# Mutating a minibinder against a DUF6514 family protein

The target was a DUF6514 family protein from an uncultured Oscillibacter species.

Target sequence: MSGNDAHSSGHTYQYELYQMASAGSSSPYGILGRERLGGAWATVAVIAAFSDNREAVMRLAEKCTDLQLSPGQLLDVVSDFIAQESMDAPSRRKRGTQ

Starting binder sequence: MEEKEEKWENLNYAAYFRYEGGFVTVTVERKPSSSSPAYRFEFVAPASAKDEDILEAFLEFAQEALSDQGPDPEELKEILKRFLRRVRR

Structure prediction before any mutation:
């Protein structure tokens, strides 16, 4: 975290839930990131279709916004989320079935 | 696992296509100049998703992100389609 954000206060990041328009996917939810550029919001990042848990992804997006996460770090954050999701969902799938 | 990538560019823009770590990534950037600030957008999808879903999501997103300027989203989608065929094979 570099400390001169006050000197570049014209640029901020926002993250929100992204949902694929065509819902054929078992994991339709992703994250969309925007950056304020020259007085307008521009979409600068999307990671699409990585989760089936709408609420968890919405909360992740809120956390990324609160932290002002750099868009270049979004994939690392989502990768950790995906790993955590597979650890936190044992009741949906059992191991060792025949 | 080999990194697979492809680059497209013209005078003002570049697009990079990458397949690594279980993800497909498309990065589009406007080259910096004295009259235009740099701009970058990045689209990522799990490699496990169907090509149709990746392409549809990419086109929907790129049409919104590039609607005022930048390369033609349909052209980039066609390049992504060829890239996906190549890396999955």

All structures and binding outcomes described here were predicted by computer rather than measured.

## Trial 1: F23V/Y39F

Binder Phe23, on strand 3, originally rested against target Leu75 and Ile82. Binder Tyr39, on strand 4, touched target Leu37 and hydrogen-bonded to the backbone of target Thr43. The predicted affinity of F23V/Y39F came out far behind that of the parent sequence, the best design so far. Neither new residue kept a lasting contact. Shortening one side chain or removing the other's hydroxyl could have been responsible.

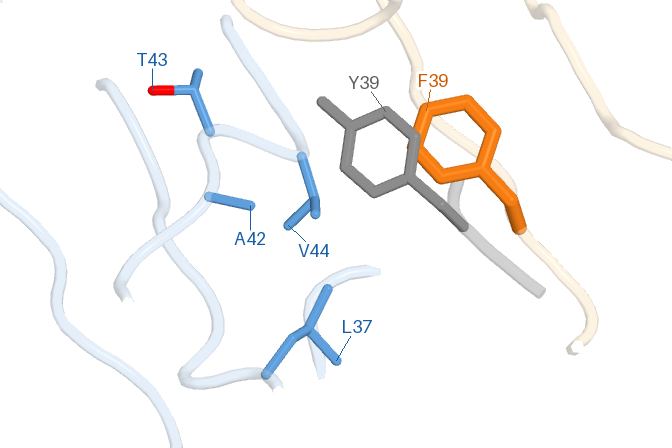
Y39F near target Leu37, Ala42, Thr43 and Val44, with the old side chain gray, the new one orange and target residues blue. Here and below, any dashes link polar atoms that lie close in one sampled model; the description keeps to bonds found in a majority of the models.

## Trial 2: F23M/A65G

These mutations replaced the binder ring beside target Leu75 and Ile82, along with Ala65 on binder helix 1, which grazed target Thr43. Given F23M/A65G, the binder was expected to bind about as well as before, and the pair was not kept. Gly65 still grazed Thr43, while Met23 made no consistent contact. The contacts did not explain why losing the ring was tolerated.

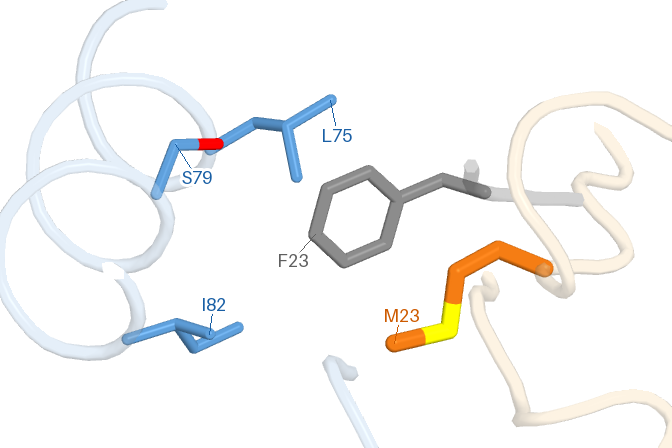
F23M with target Leu75, Ser79 and Ile82.

## Trial 3: F61W

Phe61, on binder helix 1, lay against target Leu32 and Val46. With F61W, predicted affinity decreased. Trp61 retained only Val46, and binder Tyr39 lost its hydrogen bond. The larger indole probably fitted poorly against this part of the target's sheet.

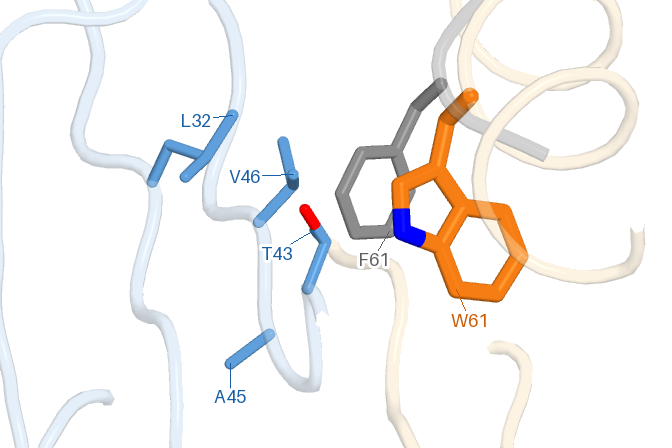
F61W with target Leu32, Thr43, Ala45 and Val46.

## Trial 4: F43K

Phe43, on binder strand 4, covered target Val46 and Ala48. By the model's reckoning, F43K was a far weaker binder than the parent sequence. The variant could not be placed reliably on the target, plausibly because burying a charged lysine against these nonpolar residues was costly.

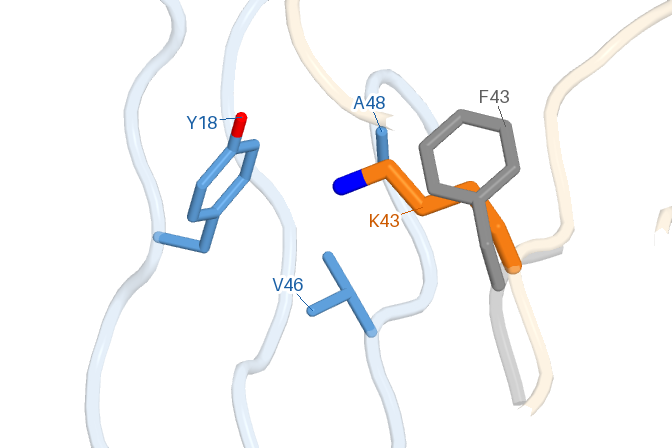
F43K with target Tyr18, Val46 and Ala48.

## Trial 5: Y39F

This trial removed only the hydroxyl of binder Tyr39, the residue that touched target Leu37 and bonded to the target's Thr43 backbone. The computed outcome against the parent sequence was essentially flat, and Y39F was not kept. Phe39 had no stable contact, so those interactions appeared dispensable. The loss in trial 1 therefore pointed to F23V, alone or in combination.

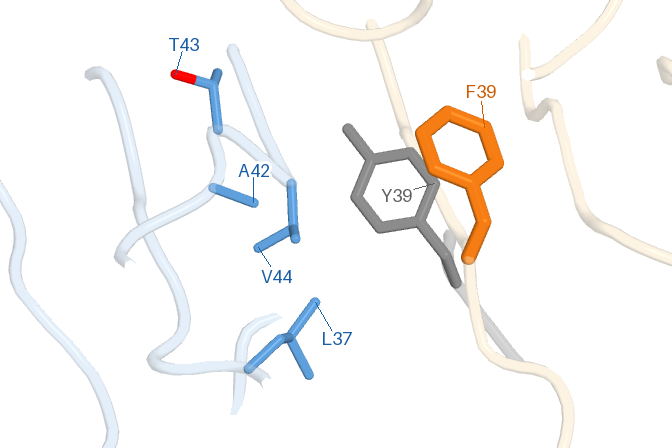
Y39F with target Leu37, Ala42, Thr43 and Val44.

## Trial 6: F43K/D53E

Binder Phe43 lay over target Val46 and Ala48, and Asp53, on binder helix 1, met target Met20. Set against the parent sequence, F43K/D53E came out far behind in predicted affinity. No reliable complex emerged. F43K alone had done the same, so little could be learned about lengthening the acidic side chain.

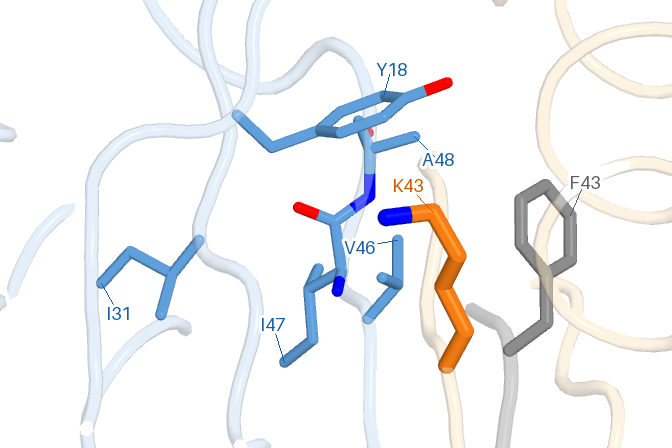
F43K, with the variant laid onto the earlier design's pose, near target Tyr18, Val46 and Ala48.

## Trial 7: Y39L

Leucine replaced binder Tyr39, the partner of target Leu37 and Thr43. Given Y39L, the binder was predicted to bind much as before, and the parent sequence stood. Leu39 only brushed Leu37, and binder Phe61 lost target Leu32. Neither the ring nor the hydroxyl at position 39 seemed essential.

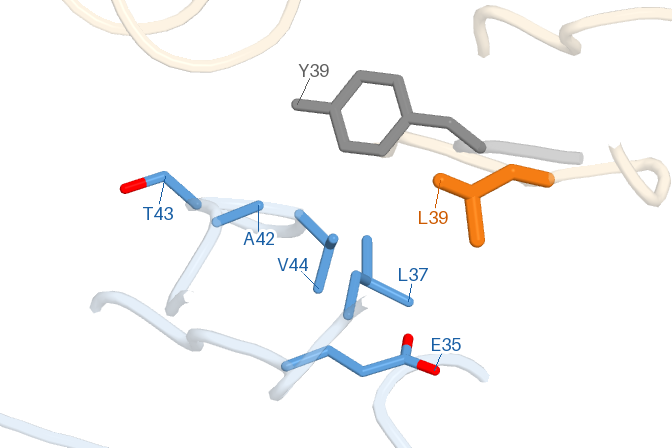
Y39L with target Glu35, Leu37 and Thr43.

## Trial 8: F41Y/F43Y

On binder strand 4, Phe41 contacted target Thr43 and Val44, while Phe43 contacted target Val46 and Ala48. With both changed to tyrosine, predicted affinity fell. Tyr43 kept its partners, but Tyr41 made only marginal contact. Binder Ala57 gained target Met20, whereas binder Tyr39 lost its hydrogen bond and binder Phe61 lost target Leu32. The added hydroxyls may have disturbed close packing, although neither was tested alone.

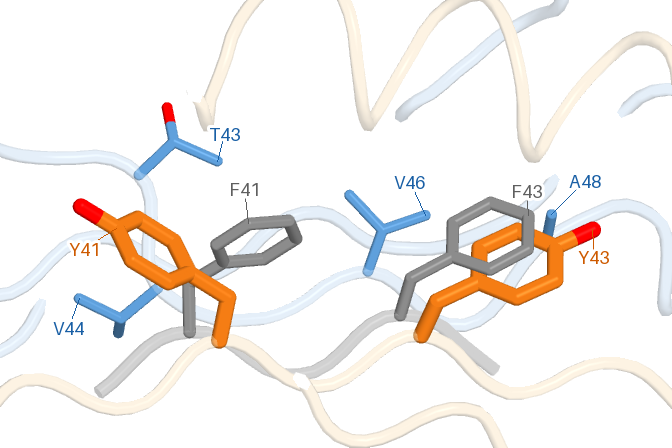
F41Y/F43Y with target Thr43, Val44, Val46 and Ala48.

## Trial 9: F23L/R40Y

Binder Phe23 sat against target Leu75 and Ile82, and Arg40, on binder strand 4, skimmed target Val44 and Gly72. The model rated F23L/R40Y a far weaker binder than the parent sequence. It found no dependable bound arrangement. Leucine may have fitted poorly, or tyrosine may have crowded the strand, but there were no contacts to settle the question.

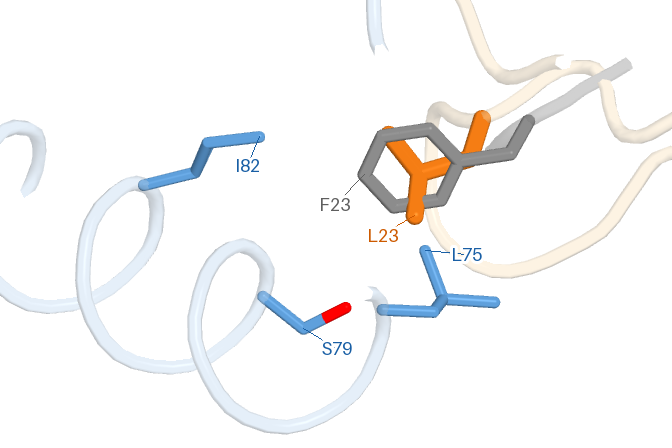
F23L with target Leu75, Ser79 and Ile82.

## Trial 10: F23E/F41Q

Polar residues replaced two binder rings: Phe23, beside target Leu75 and Ile82, and Phe41, beside target Thr43 and Val44. The computed outcome was strongly negative for binding relative to the parent sequence. The binder's placement became uncertain. Glutamate and glutamine favor hydration and were probably poor covers for these largely nonpolar patches.

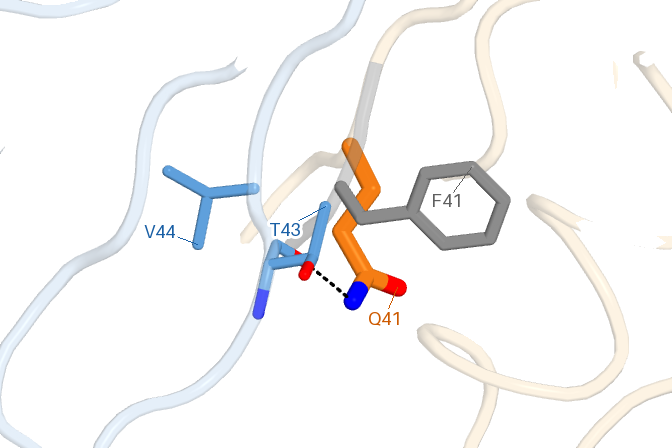
F41Q with target Thr43 and Val44.

## Trial 11: F61L

Leucine replaced binder Phe61, which reached from helix 1 to target Leu32 and Val46. The predicted affinity of F61L came out ahead, and this variant became the parent sequence. Leu61 kept Val46 and exchanged Leu32 for target Tyr18, while binder Phe43 lost its Val46 contact. Together with the decline for tryptophan, this suggested that a smaller hydrophobic side chain seated the helix better.

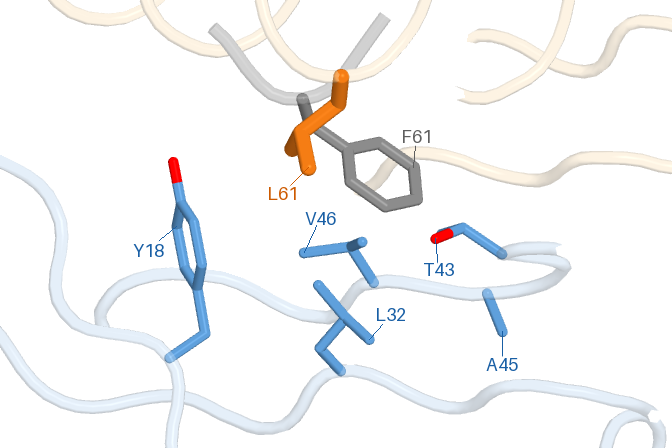
F61L with target Tyr18, Leu32 and Val46.

## Trial 12: S48R/E56K

Binder Ser48, in a loop, had no persistent target contact. Neither did Glu56 on binder helix 1, although it had hydrogen-bonded to target Ser22 in the starting design. Given S48R/E56K, the binder was expected to bind better, and both mutations joined F61L in the parent sequence.

Arg48 found no regular partner, Lys56 brushed target Ala21, and binder Phe43 regained target Val46. The added positive charge or a small repacking may have helped, but the contacts offered little explanation and neither mutation was isolated.

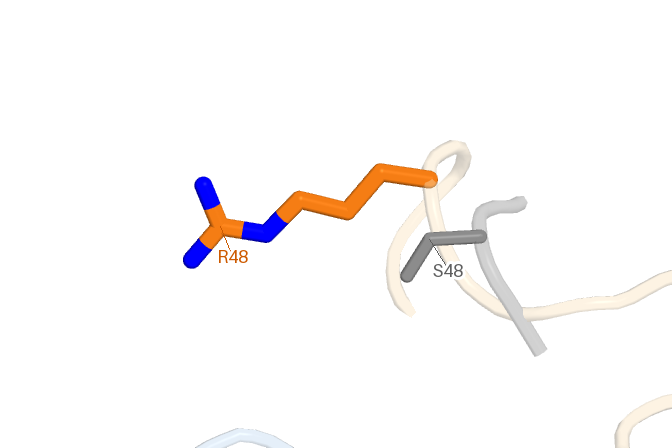
S48R, with no target residue close enough to be drawn.

## Trial 13: V44I/K56F

Val44, on binder strand 4, formed backbone hydrogen bonds with target Val46 and Ala48 and touched target Ile47. Binder Lys56 grazed target Ala21. With V44I/K56F, predicted affinity stayed about level, and the pair was not kept.

Ile44 preserved valine's interactions and added target Leu75, while Phe56 met target Met20. Binder Phe43 gained target Ala48, and binder Ala57 and Glu60 engaged target Tyr18, but binder Asp53 lost its packing against target Ser22. A richer set of contacts thus did not guarantee better predicted binding.

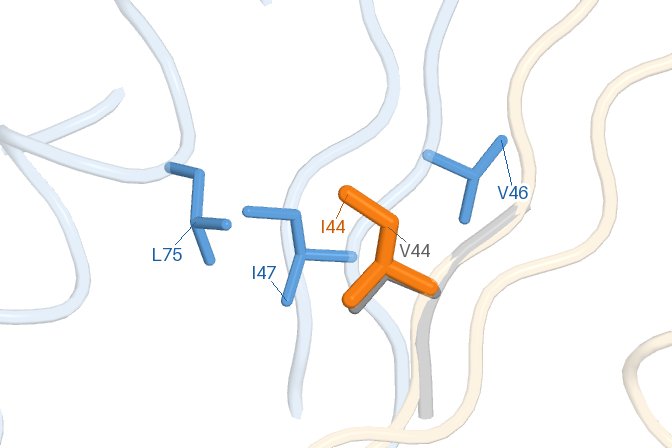
V44I with target Val46, Ile47 and Leu75.

## Trial 14: Y39F/A57Y

Binder Tyr39 now lay against target Ala42 and Thr43, bonding to the latter's backbone, and Ala57 on binder helix 1 touched target Met20. By the model's reckoning, Y39F/A57Y bound far more weakly than the parent sequence. Phe39 lost its hold, Tyr57 still met Met20, and binder Asp53 no longer nestled against target Ser22. Crowding by Tyr57 seemed the likelier cause, since Y39F had been neutral, though in an earlier parent sequence.

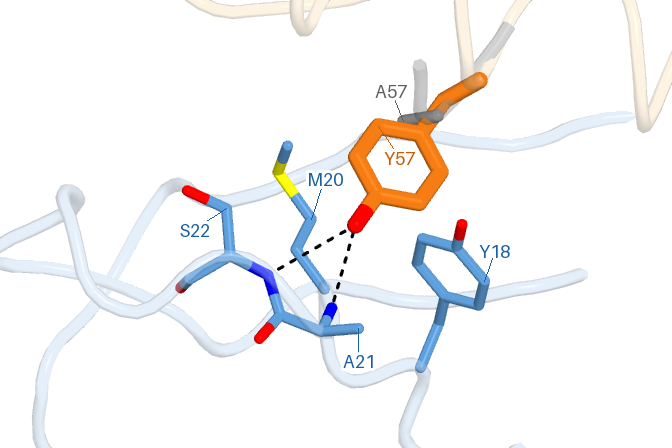
A57Y with target Tyr18, Met20, Ala21 and Ser22.

## Trial 15: P46I/D53F

Pro46, on binder strand 4, touched target Ala49. Binder Asp53 contacted target Met20 and Ser22, hydrogen-bonding to the serine. Computed against the parent sequence, P46I/D53F was strongly unfavorable for binding. Ile46 met target Phe50 instead, Phe53 lay against target Met20 and Gly24, and binder Phe43 shifted from target Val46 to Ala48. Losing the hydrogen bond, proline's rigidity or both could have accounted for the decline.

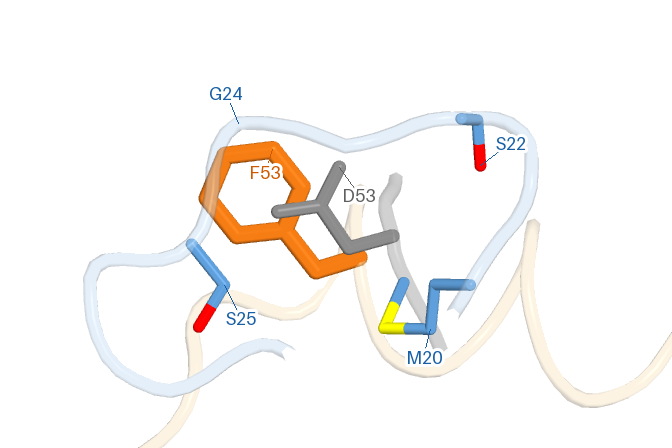
D53F with target Met20, Ser22, Gly24 and Ser25.

## Trial 16: E42L/P46K

Glu42, on binder strand 4, paired through its backbone with target Val44 and Val46, while binder Pro46 touched target Ala49. The predicted affinity of E42L/P46K came out far behind that of the parent sequence. The model could not settle on a complex. Leucine can form the same backbone bonds as glutamate, so the cause may have been altered strand geometry or a lysine charge near nonpolar target residues.

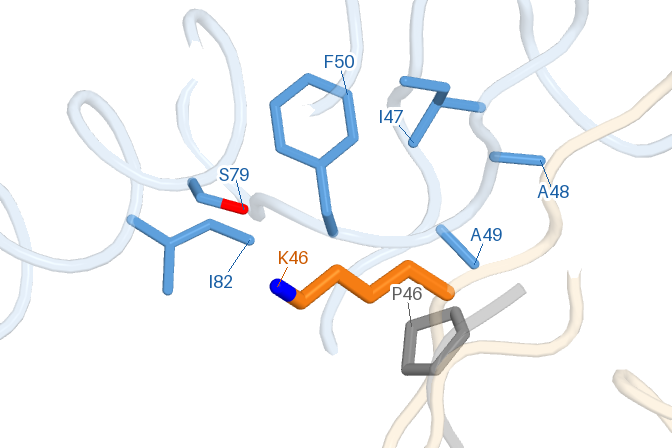
P46K with target Ile47, Ala48, Ala49 and Phe50.

## Trial 17: F43G/E64R

Binder Phe43 covered target Val46, and Glu64, on binder helix 1, lightly contacted target Arg34 and Thr43. Given F43G/E64R, the binder was predicted to bind far worse. Gly43 scarcely reached Val46, Arg64 put a positive charge near Arg34, and binder Asp53 lost its packing against target Ser22. Lost hydrophobic burial and charge repulsion were both plausible causes.

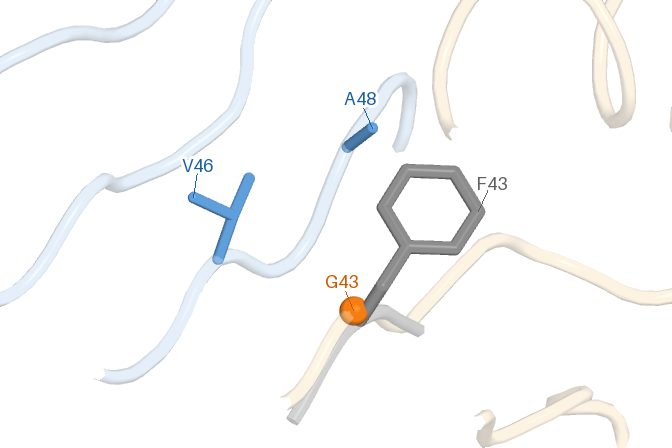
F43G with target Val46 and Ala48.

## Trial 18: F41D

Aspartate replaced binder Phe41, whose ring rested on target Thr43 and Val44. With F41D, predicted affinity dropped sharply. Asp41 held no contact and the binder shifted, losing the hydrogen bonds from its Tyr39 and Glu42 to the target backbone. New contacts from binder Phe23 to target Ser79, and from binder Asp53 to the backbone of target Ser26 and Ser27, did not compensate. The ring had probably helped hold the paired strands together.

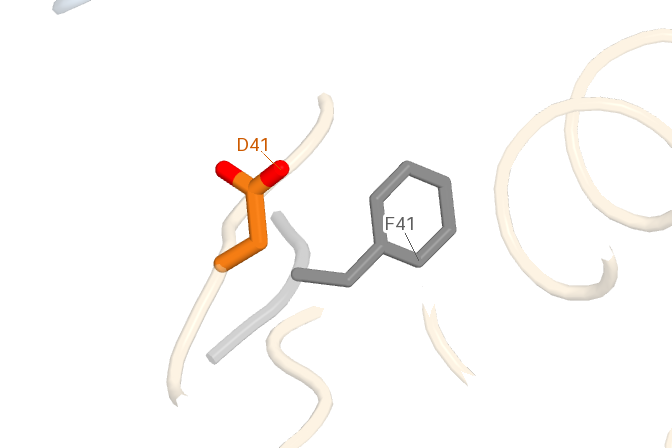
F41D, with the old binder laid onto the new pose and no target residue close enough to be drawn.

## Trial 19: F23W/V44I

Binder Phe23 contacted target Leu75 and Ile82, while binder Val44 touched target Ile47 and paired with the backbone of target Val46 and Ala48. The model rated F23W/V44I a stronger binder than the parent sequence, and both mutations were kept.

Both residues retained those interactions, with Trp23 adding target Ile47 and Ile44 adding target Leu75. The larger side chains probably filled the hydrophobic space between the target's strand and its helical residues more fully. V44I had brought no gain alongside K56F, but neither mutation was tested alone, so the credit belonged to the pair.

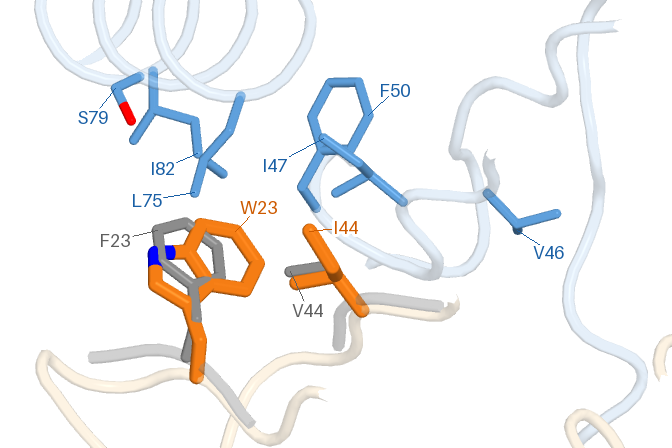
F23W/V44I with target Ile47, Leu75 and Ile82.

## The final design: F23W/V44I/S48R/E56K/F61L

The best design carried these five mutations. It was predicted to bind far better than the starting design, and its interface was modelled with confidence.

Final sequence: MEEKEEKWENLNYAAYFRYEGGWVTVTVERKPSSSSPAYRFEFIAPARAKDEDILKAFLELAQEALSDQGPDPEELKEILKRFLRRVRR

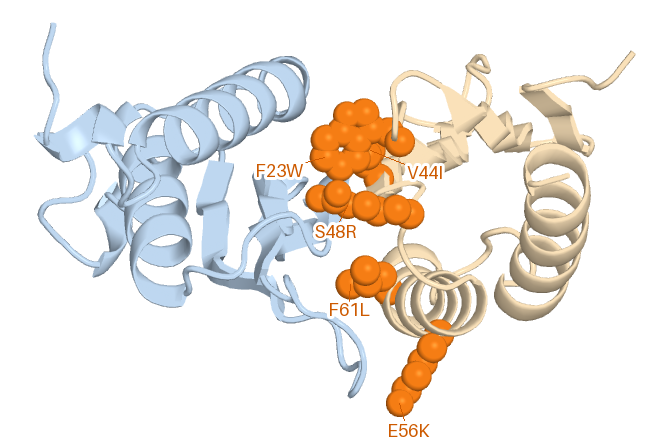
The final complex, with the target pale blue, the binder pale orange and the side chains that differ from the start as orange spheres.

## What the predictions favored

The predictions favored a binder strand paired with the target's strand, through backbone hydrogen bonds from binder positions 42 and 44 to target Val44, Val46 and Ala48. Phenylalanines at binder positions 41 and 43 supported this pairing. A charged residue at either was very costly, and even tyrosine at both was unfavorable. The patch formed by target Ile47, Leu75 and Ile82 was best served by the large hydrophobic pair of binder Trp23 and Ile44.

On the binder helix, position 61 favored leucine over larger aromatic rings against target Tyr18 and Val46. The best design also kept a small Ala57 against target Met20, Asp53 bonded to target Ser22, Glu64 in a salt bridge with target Arg34 and, on strand 4, Pro46 against target Ala49. Bulky rings at binder positions 53 or 57, a positive charge at 64 and replacement of Pro46 all appeared worth avoiding, though each was tested only alongside another mutation.

Binder position 39 tolerated phenylalanine or leucine as single changes, and binder Arg48 and Lys56 were favored together despite little direct contact. Overall, predicted binding was best with intact strand pairing and nonpolar side chains sized to each neighboring patch.